# Substitutions in an antibody Fv against a Bacteroidales pyrophosphokinase

The target is 2-amino-4-hydroxy-6-hydroxymethyldihydropteridine pyrophosphokinase from Bacteroidales.

Target (residues unprefixed): MIPEPQPVRVYLILGSNMGNRRRNLSTAVSLLVTQLAPWLFSDVRESEVLETEPWGMAPGSEPFLNQAISFETTVPPEPLLEVCKWVEQKLGRIAHEPEYDSEGRRIYRPRTIDIDIVLYGDRHVDTPALKIPHPQIEERDYAKRLLKQILY

Starting Fv (heavy chain H:, light chain L:, each numbered sequentially): VH: QVQLPESGPRLVKPSETLSLTCSVSGESLKGKLEYFTWIRQHPGKGLEWIGNILTLGVTEYSPSLKTRLTISIDTSKNQFYLRLNSATAADTAVYYCARNVLLNEDSDNPHNAMDVWGQGTTVTVSS VL: DIVMTQSPLSLPVTPGEPASISCRSSQSLQNRYGKKQLDWYLQKPGQSPQLLIYLASNRFSGVPDRFSGSGSGTYFTLKISRVEAEDVGVYYCMQNLRAPYTFGQGTKVEIK

The two are predicted to dock like this:
């Protein structure tokens, strides 16, 4: 018999810069809640939605709408990542390899939805597929702002 | 077109392990996020939820059965399994497996419900 | 545990006439987003259950429009506007709000 895991509070950041961005965010949250429902042990907290510029992206890219959410769950980090990827797939994220311009700078493409796991309780995860705390949180002022709104 | 035949021994002796297989045909479990449910129906009675499993292997068990219950999945064989240890006569039932379908998936109101059920398999626990 | 109570448990009907089945829960079945976590299933004689209604009032694909569901909170109703011979069987409500997920006792609909 496998021991029953204790709920852990996790924090996600969602972003969208294609199509109906607000609807993409709300649909993504609804899909996450629906698929995780058996393993949710709290209300879902949601930050404000914040618009940011598409720095480093192809010319003509739309601005991002971003939102942080948190909830308690017993789902481990790796299955949780797979649920997040599944939601991205459902909303039409196009899988692609990194692209670079002639100066070696990364080119980013528009996304219907992008879901990052930023914190998983106090845990550190460092695998090829998943890094928690998310490595770019300290570089993203908007992410820190959004997370502050929903911290316990 | 998706079908969920259940299989396993029809007679189980008391104290032995009740083991059932749900074979999934008409779709591949590999690379999918779906969850499946075991349900049982005691003779002349209604339906009882046993547990759920996500294709990623995360499980949820009925509290009354969880100390004896294991649900598992093998996506390479397109199967998931029920093991119920220490069987008693109270475990005599028809056992169903069911697939949950995600409804209203492109709205703010998505919902999982059991759209495909196996034909059921009768398990009798008796000496 | 959330207790689901159906009424009536036996419902003899005449073809062409309406039928109504109620389902009461010991707790509200609305989650924090207002979604009514109640589904209806039909088990025809000798068959496995089949989904009829989800989220209290939505007909599943292929279900005839003579079936309708309604209700909120702790009281829900399934109605058949004109019963047909193919509608016989045992009807179950099920709550999908909180484990253990529970069914009503069933309502046996049969032709009198």
């Amino acid at each position: 018999m496998i021991p029953e895991p204790q709920p852990v509070r996790v924090y996600l950041i969602l972003g969208s810069n294609m199509g109906n961005r607000r609807r993409n965010l709300s649909t993504a949250v609804s899909l996450l809640v629906t698929q995780l429902a058996p393993w949710l042990f709290s209300d879902v907290r949601e930050s404000e939605v914040l618009e940011t510029e598409p720095w480093g992206m192809a010319p003509g890219s739309e601005p991002f709408l971003n939102q942080a959410i948190s909830f308690e769950t017993t789902v481990p980090p790796e299955p949780l990542l797979e649920v997040c990827k599944w939601v991205e797939q459902k909303l039409g994220r196009i899988a692609h390899e990194p692209e670079y311009d002639s100066e070696g700078r990364r080119i980013y493409r528009p996304r219907t939805i992008d879901i990052d796991i930023v914190l998983y309780g106090d845990r550190h995860v460092d695998t090829p597929a998943l890094k928690i705390p998310h490595p770019q949180i300290e570089e993203r002022d908007y992410a820190k702002r959004l997370l502050k709104q929903i911290l316990y | 077109q998706v079908q969920l035949p259940e299989s396993g021994p029809r007679l189980v002796k008391p104290s032995e392990t009740l083991s059932l297989t749900c074979s999934v045909s008409g779709e591949s479990l590999k690379g999918k996020l779906e969850y499946f449910t075991w349900i049982r129906q005691h003779p002349g009675k209604g339906l009882e939820w046993i547990g759920n499993i996500l294709t990623l292997g995360v499980t949820e068990y009925s509290p009354s059965l969880k100390t004896r219950l294991t649900i598992s999945i093998d996506t390479s064989k397109n199967q998931f399994y029920l093991r119920l240890n220490s069987a008693t006569a109270a475990d005599t039932a028809v056992y169903y497996c069911a697939r949950n379908v995600l409804l209203n998936e492109d709205s703010d109101n998505p919902h999982n419900a059991m759209d495909v059920w196996g034909q059921g398999t009768t398990v009798t626990v008796s000496s | 545990d959330i207790v689901m109570t159906q009424s009536p448990l036996s419902l003899p009907v005449t073809p062409g006439e309406p039928a109504s089945i109620s389902c009461r829960s010991s707790q509200s079945l609305q989650n924090r987003y207002g979604k009514k976590q109640l589904d209806w299933y039909l088990q025809k004689p000798g068959q496995s259950p089949q989904l009829l209604i989800y989220l209290a009032s939505n007909r599943f694909s292929g279900v005839p429009d003579r079936f309708s569901g309604s209700g909120s909170g702790t009281y829900f109703t399934l109605k058949i506007s004109r019963v047909e011979a193919e509608d016989v069987g045992v009807y179950y409500c099920m709550q999908n709000l909180r484990a253990p997920y529970t069914f009503g006792q069933g309502t046996k609909v049969e032709i009198k």

All structures and binding effects below are computed, not measured.

## H:Leu54→Ile/H:Glu105→Asp

In the starting design, the first baseline, H:Leu54 (CDR-H2) rests against Trp39, and H:Glu105 (CDR-H3) forms a salt bridge with Lys90. Given these substitutions, the binder is predicted to bind far worse. Isoleucine still meets Trp39, but the shorter aspartate loses Lys90. Altered packing, the lost charge pair or both may be responsible.

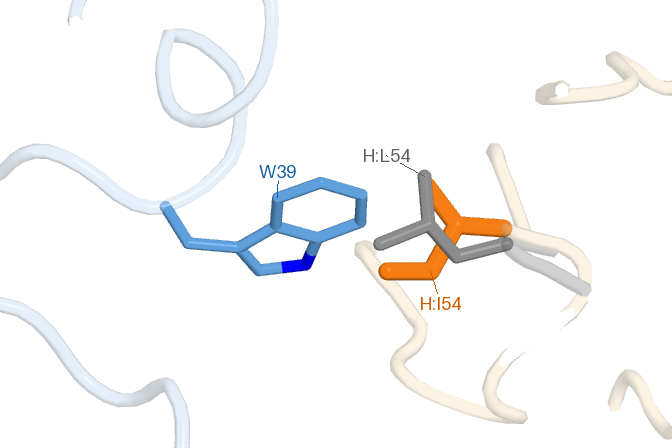
H:Leu54→Ile beside Trp39, with the old side chain gray, the new one orange and target residues blue. The close-ups each come from a single predicted structure, whose polar contacts are dashed; the text goes by what most predictions agree on, which may be fewer bonds.

## H:Lys32→Asn/H:His111→Gln/L:Tyr101→Phe

H:Lys32 has no stable contact, H:His111 grazes Thr34, and L:Tyr101 (CDR-L3) grazes Pro38. This candidate is expected to bind more tightly and becomes the baseline. Phenylalanine settles against Pro38, plausibly a better nonpolar match, while the heavy-chain replacements add no contacts themselves. Elsewhere, some packing is lost, but hydrogen bonds join H:Asn112 to the Thr34 backbone and L:Tyr33 to Glu46.

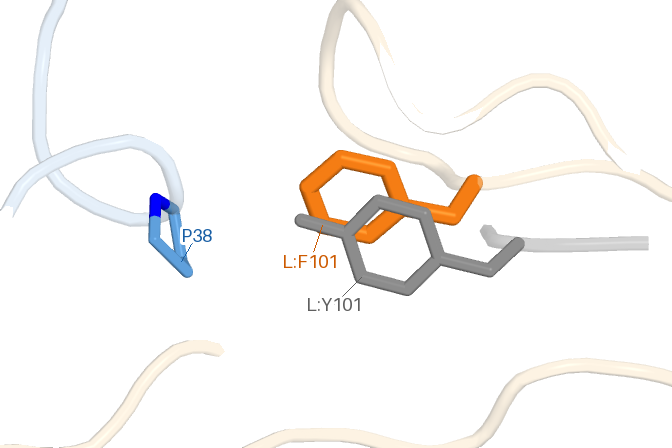
L:Tyr101→Phe beside Pro38.

## H:Pro110→Ser/L:Arg32→Val

H:Pro110 (CDR-H3) lies against helical Ser30 and Leu31, its backbone hydrogen-bonding to Thr34; L:Arg32 (CDR-L1) touches Asp43. Relative to the baseline, these substitutions weaken the predicted interaction. Valine still touches Asp43, but serine only brushes Leu31 and Thr34. Proline's nonpolar, rigid ring probably helps seat the loop on this helix.

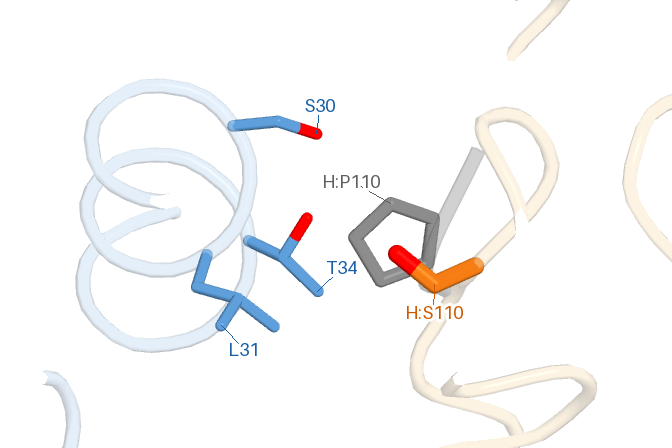
H:Pro110→Ser near Ser30, Leu31 and Thr34.

## H:Val58→Pro/H:Glu60→Arg

In CDR-H2, H:Val58 contacts Trp39, Val75, Pro76 and Pro79, while H:Glu60 touches Pro38 and Trp39. With both substitutions, the binder is predicted to bind better, making this the baseline. Proline keeps all but Pro76. Arginine adds Phe41 and a hydrogen bond to the Pro38 backbone, which glutamate is ill suited to donate. That may explain the gain, though H:Leu33 also acquires a backbone hydrogen bond to Gln35.

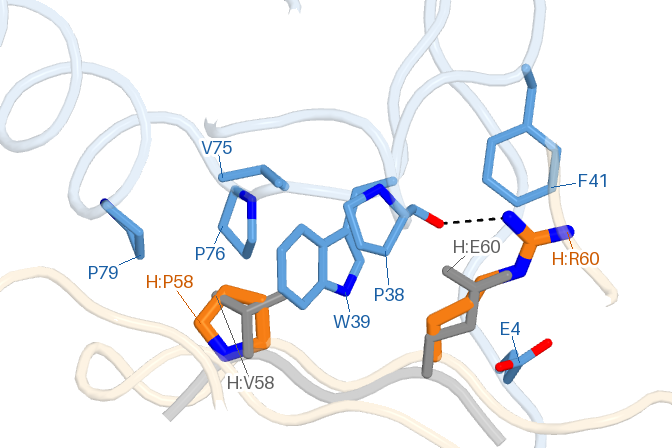
H:Val58→Pro/H:Glu60→Arg with Pro38, Trp39, Phe41, Val75 and Pro79.

## H:Arg60→His/H:Glu105→Asp/H:Asp108→Ile/L:Arg32→His

H:Arg60 spans Pro38, Trp39 and Phe41. H:Glu105 and H:Asp108 (CDR-H3) pair with Lys90 and Arg23, respectively, and L:Arg32 now hydrogen-bonds to the Val44 backbone. This candidate is expected to bind less tightly than the baseline. H:His60 keeps the Pro38 hydrogen bond but loses Trp39, both salt bridges disappear, and L:His32 touches Val44 without bonding. The losses probably add up.

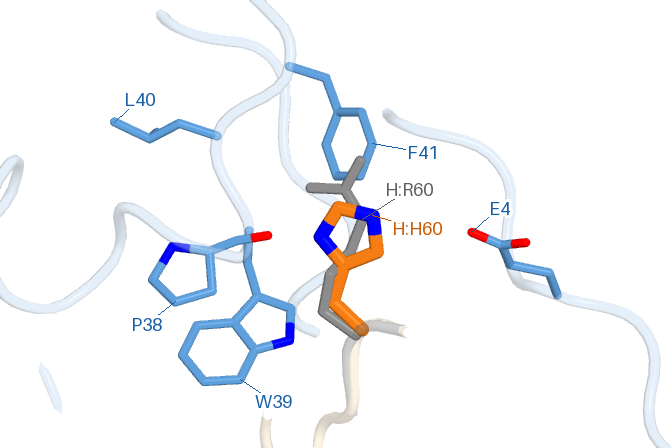
H:Arg60→His near Pro38, Trp39 and Phe41.

## H:Leu33→Thr/H:Glu34→Pro/H:Thr59→Ile/H:Arg60→Tyr

In CDR-H1, H:Leu33 contacts Gln35, Val83 and Trp86, while H:Glu34 skims Gln35. H:Thr59 bonds through its backbone to Trp39, next to H:Arg60 on Pro38. These substitutions make the modelled interaction far weaker. Proline still skims Gln35, but threonine and isoleucine lack stable contacts, and tyrosine retains only Trp39. Both loops appear to lose their footing, which new light-chain contacts do not offset.

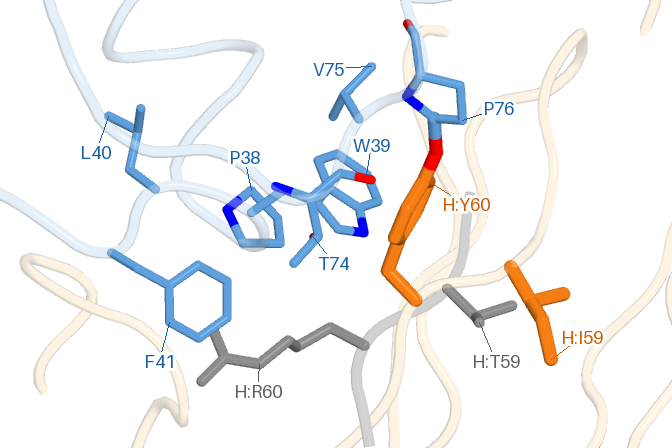
H:Thr59→Ile/H:Arg60→Tyr near Pro38, Trp39 and Phe41.

## H:Arg60→Lys/L:Tyr33→Asp

H:Arg60 bonds to the Pro38 backbone, and L:Tyr33 (CDR-L1) to Glu46. If given this pair, the binder is predicted to bind far worse. Lysine keeps the positive charge but loses both the hydrogen bond and Phe41. Aspartate places a negative charge beside Glu46, probably causing repulsion, even though L:Arg32 now forms a salt bridge there.

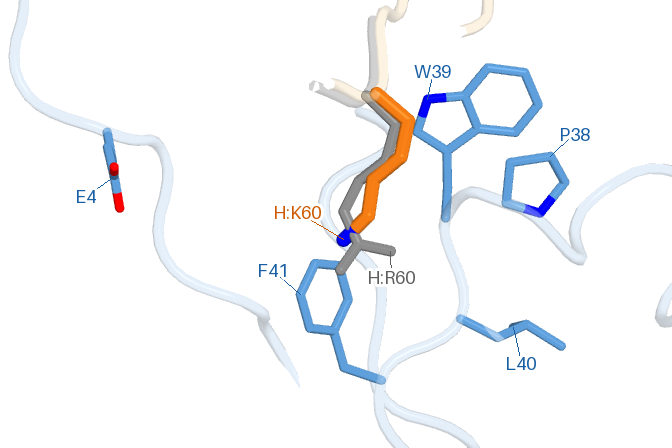
H:Arg60→Lys near Pro38, Trp39 and Phe41.

## H:Arg60→Phe/H:Asp108→His

H:Arg60 covers Pro38, Trp39 and Phe41, and H:Asp108 pairs with Arg23. The candidate is expected to bind less tightly than the baseline. Phenylalanine meets both aromatic residues but lets go of Pro38, while histidine trades the Arg23 salt bridge for a hydrogen bond. These contacts seem to be incomplete replacements for the original polar ones.

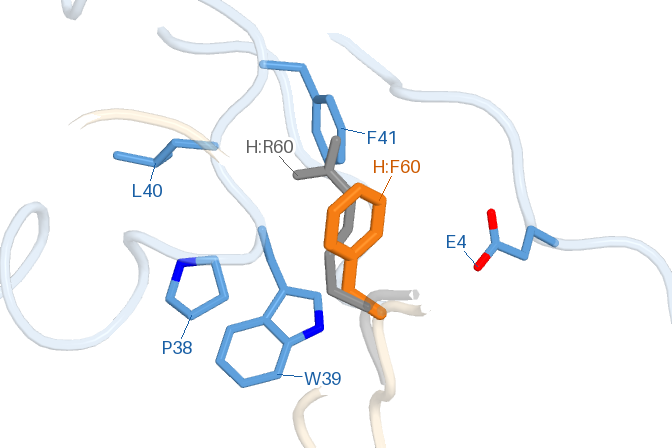
H:Arg60→Phe near Pro38, Trp39 and Phe41.

## H:Tyr61→Asn/H:Glu105→Tyr/L:Arg32→Leu

H:Tyr61 (CDR-H2) touches Glu4 and bonds to it through its backbone; H:Glu105 pairs with Lys90, and L:Arg32 bonds to Val44. Predicted binding is neither stronger nor weaker, so the baseline stays. Asparagine preserves the Glu4 contacts, tyrosine only grazes Lys90, and leucine leans on Asp43. The lost salt bridge and hydrogen bond thus appear dispensable here, suggesting that H:Glu105→Asp alone may not explain the first candidate's decline.

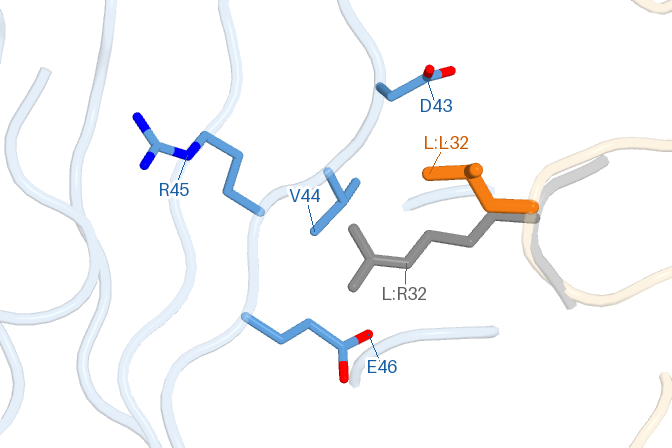
L:Arg32→Leu near Asp43 and Val44.

## H:Ile53→Asp/H:Leu56→Thr

In CDR-H2, H:Ile53 brushes Trp39, and H:Leu56 lies against helical Pro79 and Glu82. With these substitutions, the binder is predicted to bind worse. Aspartate still brushes Trp39, threonine loses Pro79, and the H:Leu33 hydrogen bond to Gln35 disappears. Shorter or more polar side chains probably suit this largely hydrophobic patch poorly.

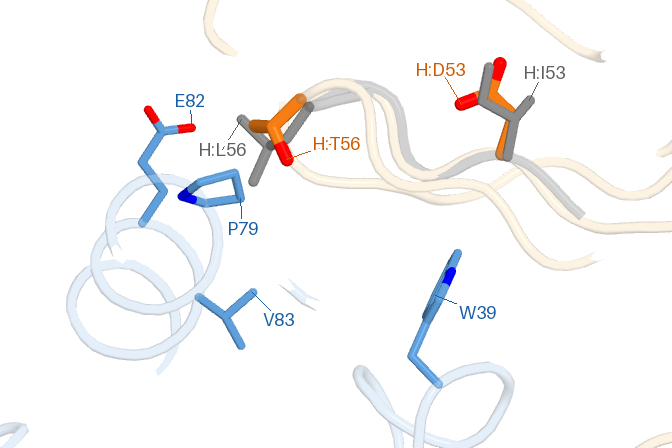
H:Ile53→Asp/H:Leu56→Thr near Trp39, Pro79 and Glu82.

## H:Leu33→Phe/H:Tyr61→Asp/H:Leu102→Ile/L:Phe101→Tyr

H:Leu33 contacts Gln35, Val83 and Trp86; H:Tyr61 meets Glu4; H:Leu102 (CDR-H3) touches Leu31 and Trp86; and L:Phe101 rests on Pro38. This candidate is expected to bind less tightly than the baseline. Isoleucine adds Thr34 and Gln35, and tyrosine keeps Pro38. However, H:Phe33 loses Val83, and aspartate disengages from Glu4, possibly through charge repulsion, since neutral asparagine held on. No single cause is isolated.

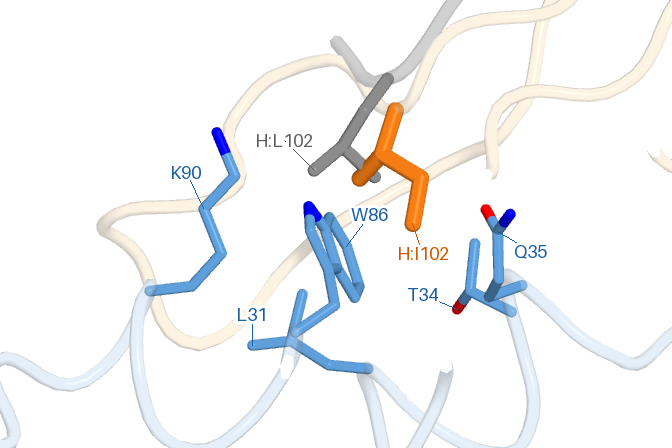
H:Leu102→Ile among Leu31, Thr34, Gln35 and Trp86.

## H:Asn52→Tyr/H:Leu54→Arg/H:Pro58→Ile

All three CDR-H2 residues touch Trp39; H:Asn52 also meets Pro38, and H:Pro58 meets Val75 and Pro79. Relative to the baseline, the substitutions make the predicted interaction far weaker. Those contacts persist, arginine adds hydrogen bonds to Gln35, and isoleucine adds Pro76. Yet H:Leu33 loses Val83 and its Gln35 bond, and H:Leu102 loses Leu31, suggesting that the added bulk displaces neighboring loops.

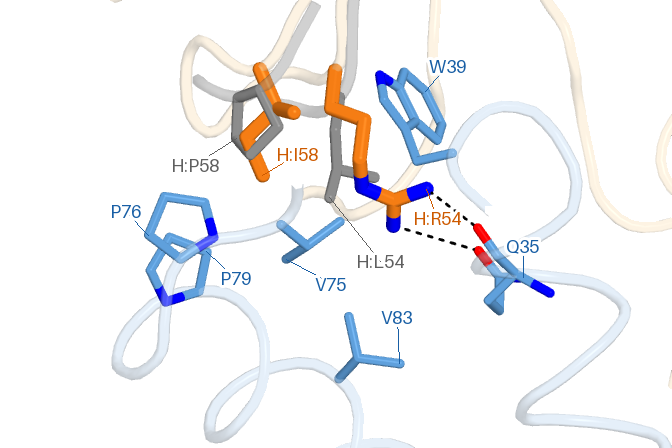
H:Leu54→Arg/H:Pro58→Ile near Gln35, Trp39, Val75 and Pro79.

## H:Val101→Gly/H:Asp108→Glu/H:Asn112→Val/L:Arg32→Lys

In CDR-H3, H:Val101 has no stable contact, H:Asp108 pairs with Arg23, and H:Asn112 hydrogen-bonds to Thr34 and Gln35. L:Arg32 bonds to the Val44 backbone. Given these substitutions, the binder is predicted to bind better, and the candidate becomes the baseline.

Glutamate and lysine preserve their predecessors' interactions, and glycine makes no contact. Valine gives up Gln35 but rests on Thr34, bonding through its own backbone. H:Tyr35 gains Gln35 and L:Tyr33 gains Val29, while H:Pro110 and L:Lys35 lose hydrogen bonds to Thr34. These exchanges do not clearly explain the improvement.

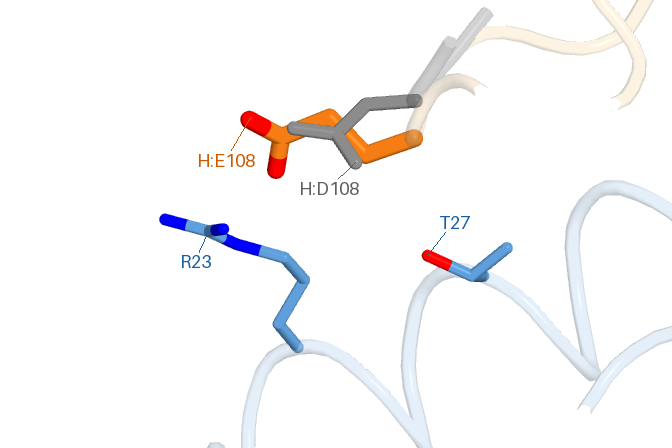
H:Asp108→Glu near Arg23 and Thr27.

## H:Ile53→Asn/H:Leu54→Phe/H:Arg60→Lys

H:Ile53 skims Trp39, H:Leu54 rests against it, and H:Arg60 spans Pro38, Trp39 and Phe41. This candidate is expected to bind far less tightly than the baseline. No reliable bound arrangement emerges, so its contacts cannot be interpreted. Disturbed packing around Trp39 is plausible, as every candidate altering H:Leu54 is predicted to be far worse, though none alters it alone.

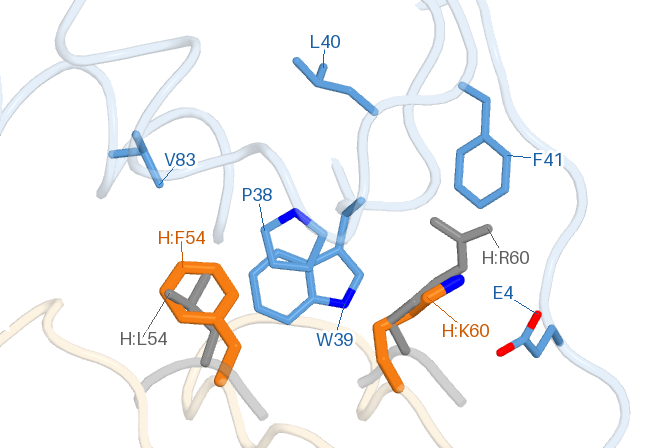
H:Leu54→Phe/H:Arg60→Lys near Pro38, Trp39 and Phe41.

## Final design

The best design carries H:Lys32→Asn/H:His111→Gln/L:Tyr101→Phe, H:Val58→Pro/H:Glu60→Arg and H:Val101→Gly/H:Asp108→Glu/H:Asn112→Val/L:Arg32→Lys. It is predicted to bind far better than the start, with a confidently modelled interface.

Final Fv: VH: QVQLPESGPRLVKPSETLSLTCSVSGESLKGNLEYFTWIRQHPGKGLEWIGNILTLGPTRYSPSLKTRLTISIDTSKNQFYLRLNSATAADTAVYYCARNGLLNEDSENPQVAMDVWGQGTTVTVSS VL: DIVMTQSPLSLPVTPGEPASISCRSSQSLQNKYGKKQLDWYLQKPGQSPQLLIYLASNRFSGVPDRFSGSGSGTYFTLKISRVEAEDVGVYYCMQNLRAPFTFGQGTKVEIK

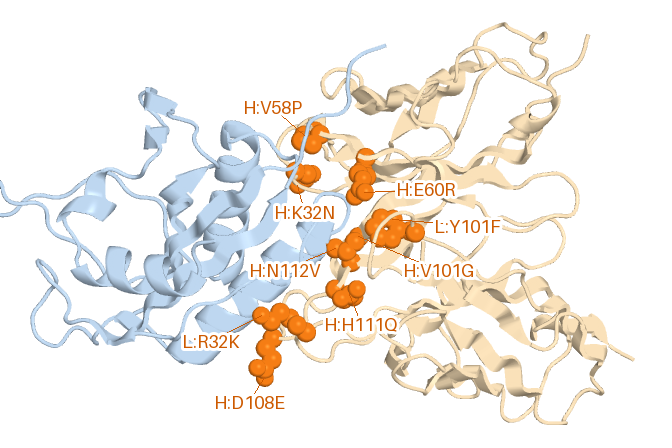
The final complex, with the target pale blue, the binder pale orange and side chains that differ from the start as orange spheres.

## What the predictions favor

Because substitutions come in groups, preferences at single positions are inferences. The interface centers on the target's Pro38–Phe41 loop. Around it, the predictions favor compact packing from H:Asn52, H:Leu54 and H:Pro58, a nonpolar ring at L:Phe101, and the H:Thr59 backbone hydrogen bond. H:Arg60 combines broad packing with a bond to the Pro38 backbone, which histidine, tyrosine, lysine and phenylalanine do not fully reproduce.

The target's helices favor nonpolar partners: H:Leu33 and H:Leu102 around Trp86, H:Leu56 at Pro79, H:Pro110 at Leu31 and H:Val112 at Thr34. Arg23 favors an acidic residue at H:108, and Glu46 a hydrogen-bond donor such as L:Tyr33. Positions H:105 and L:32 appear more tolerant.

The predictions disfavor added bulk around Trp39, smaller polar replacements for the packing leucines or H:Pro110, and acidic side chains facing Glu4 or Glu46.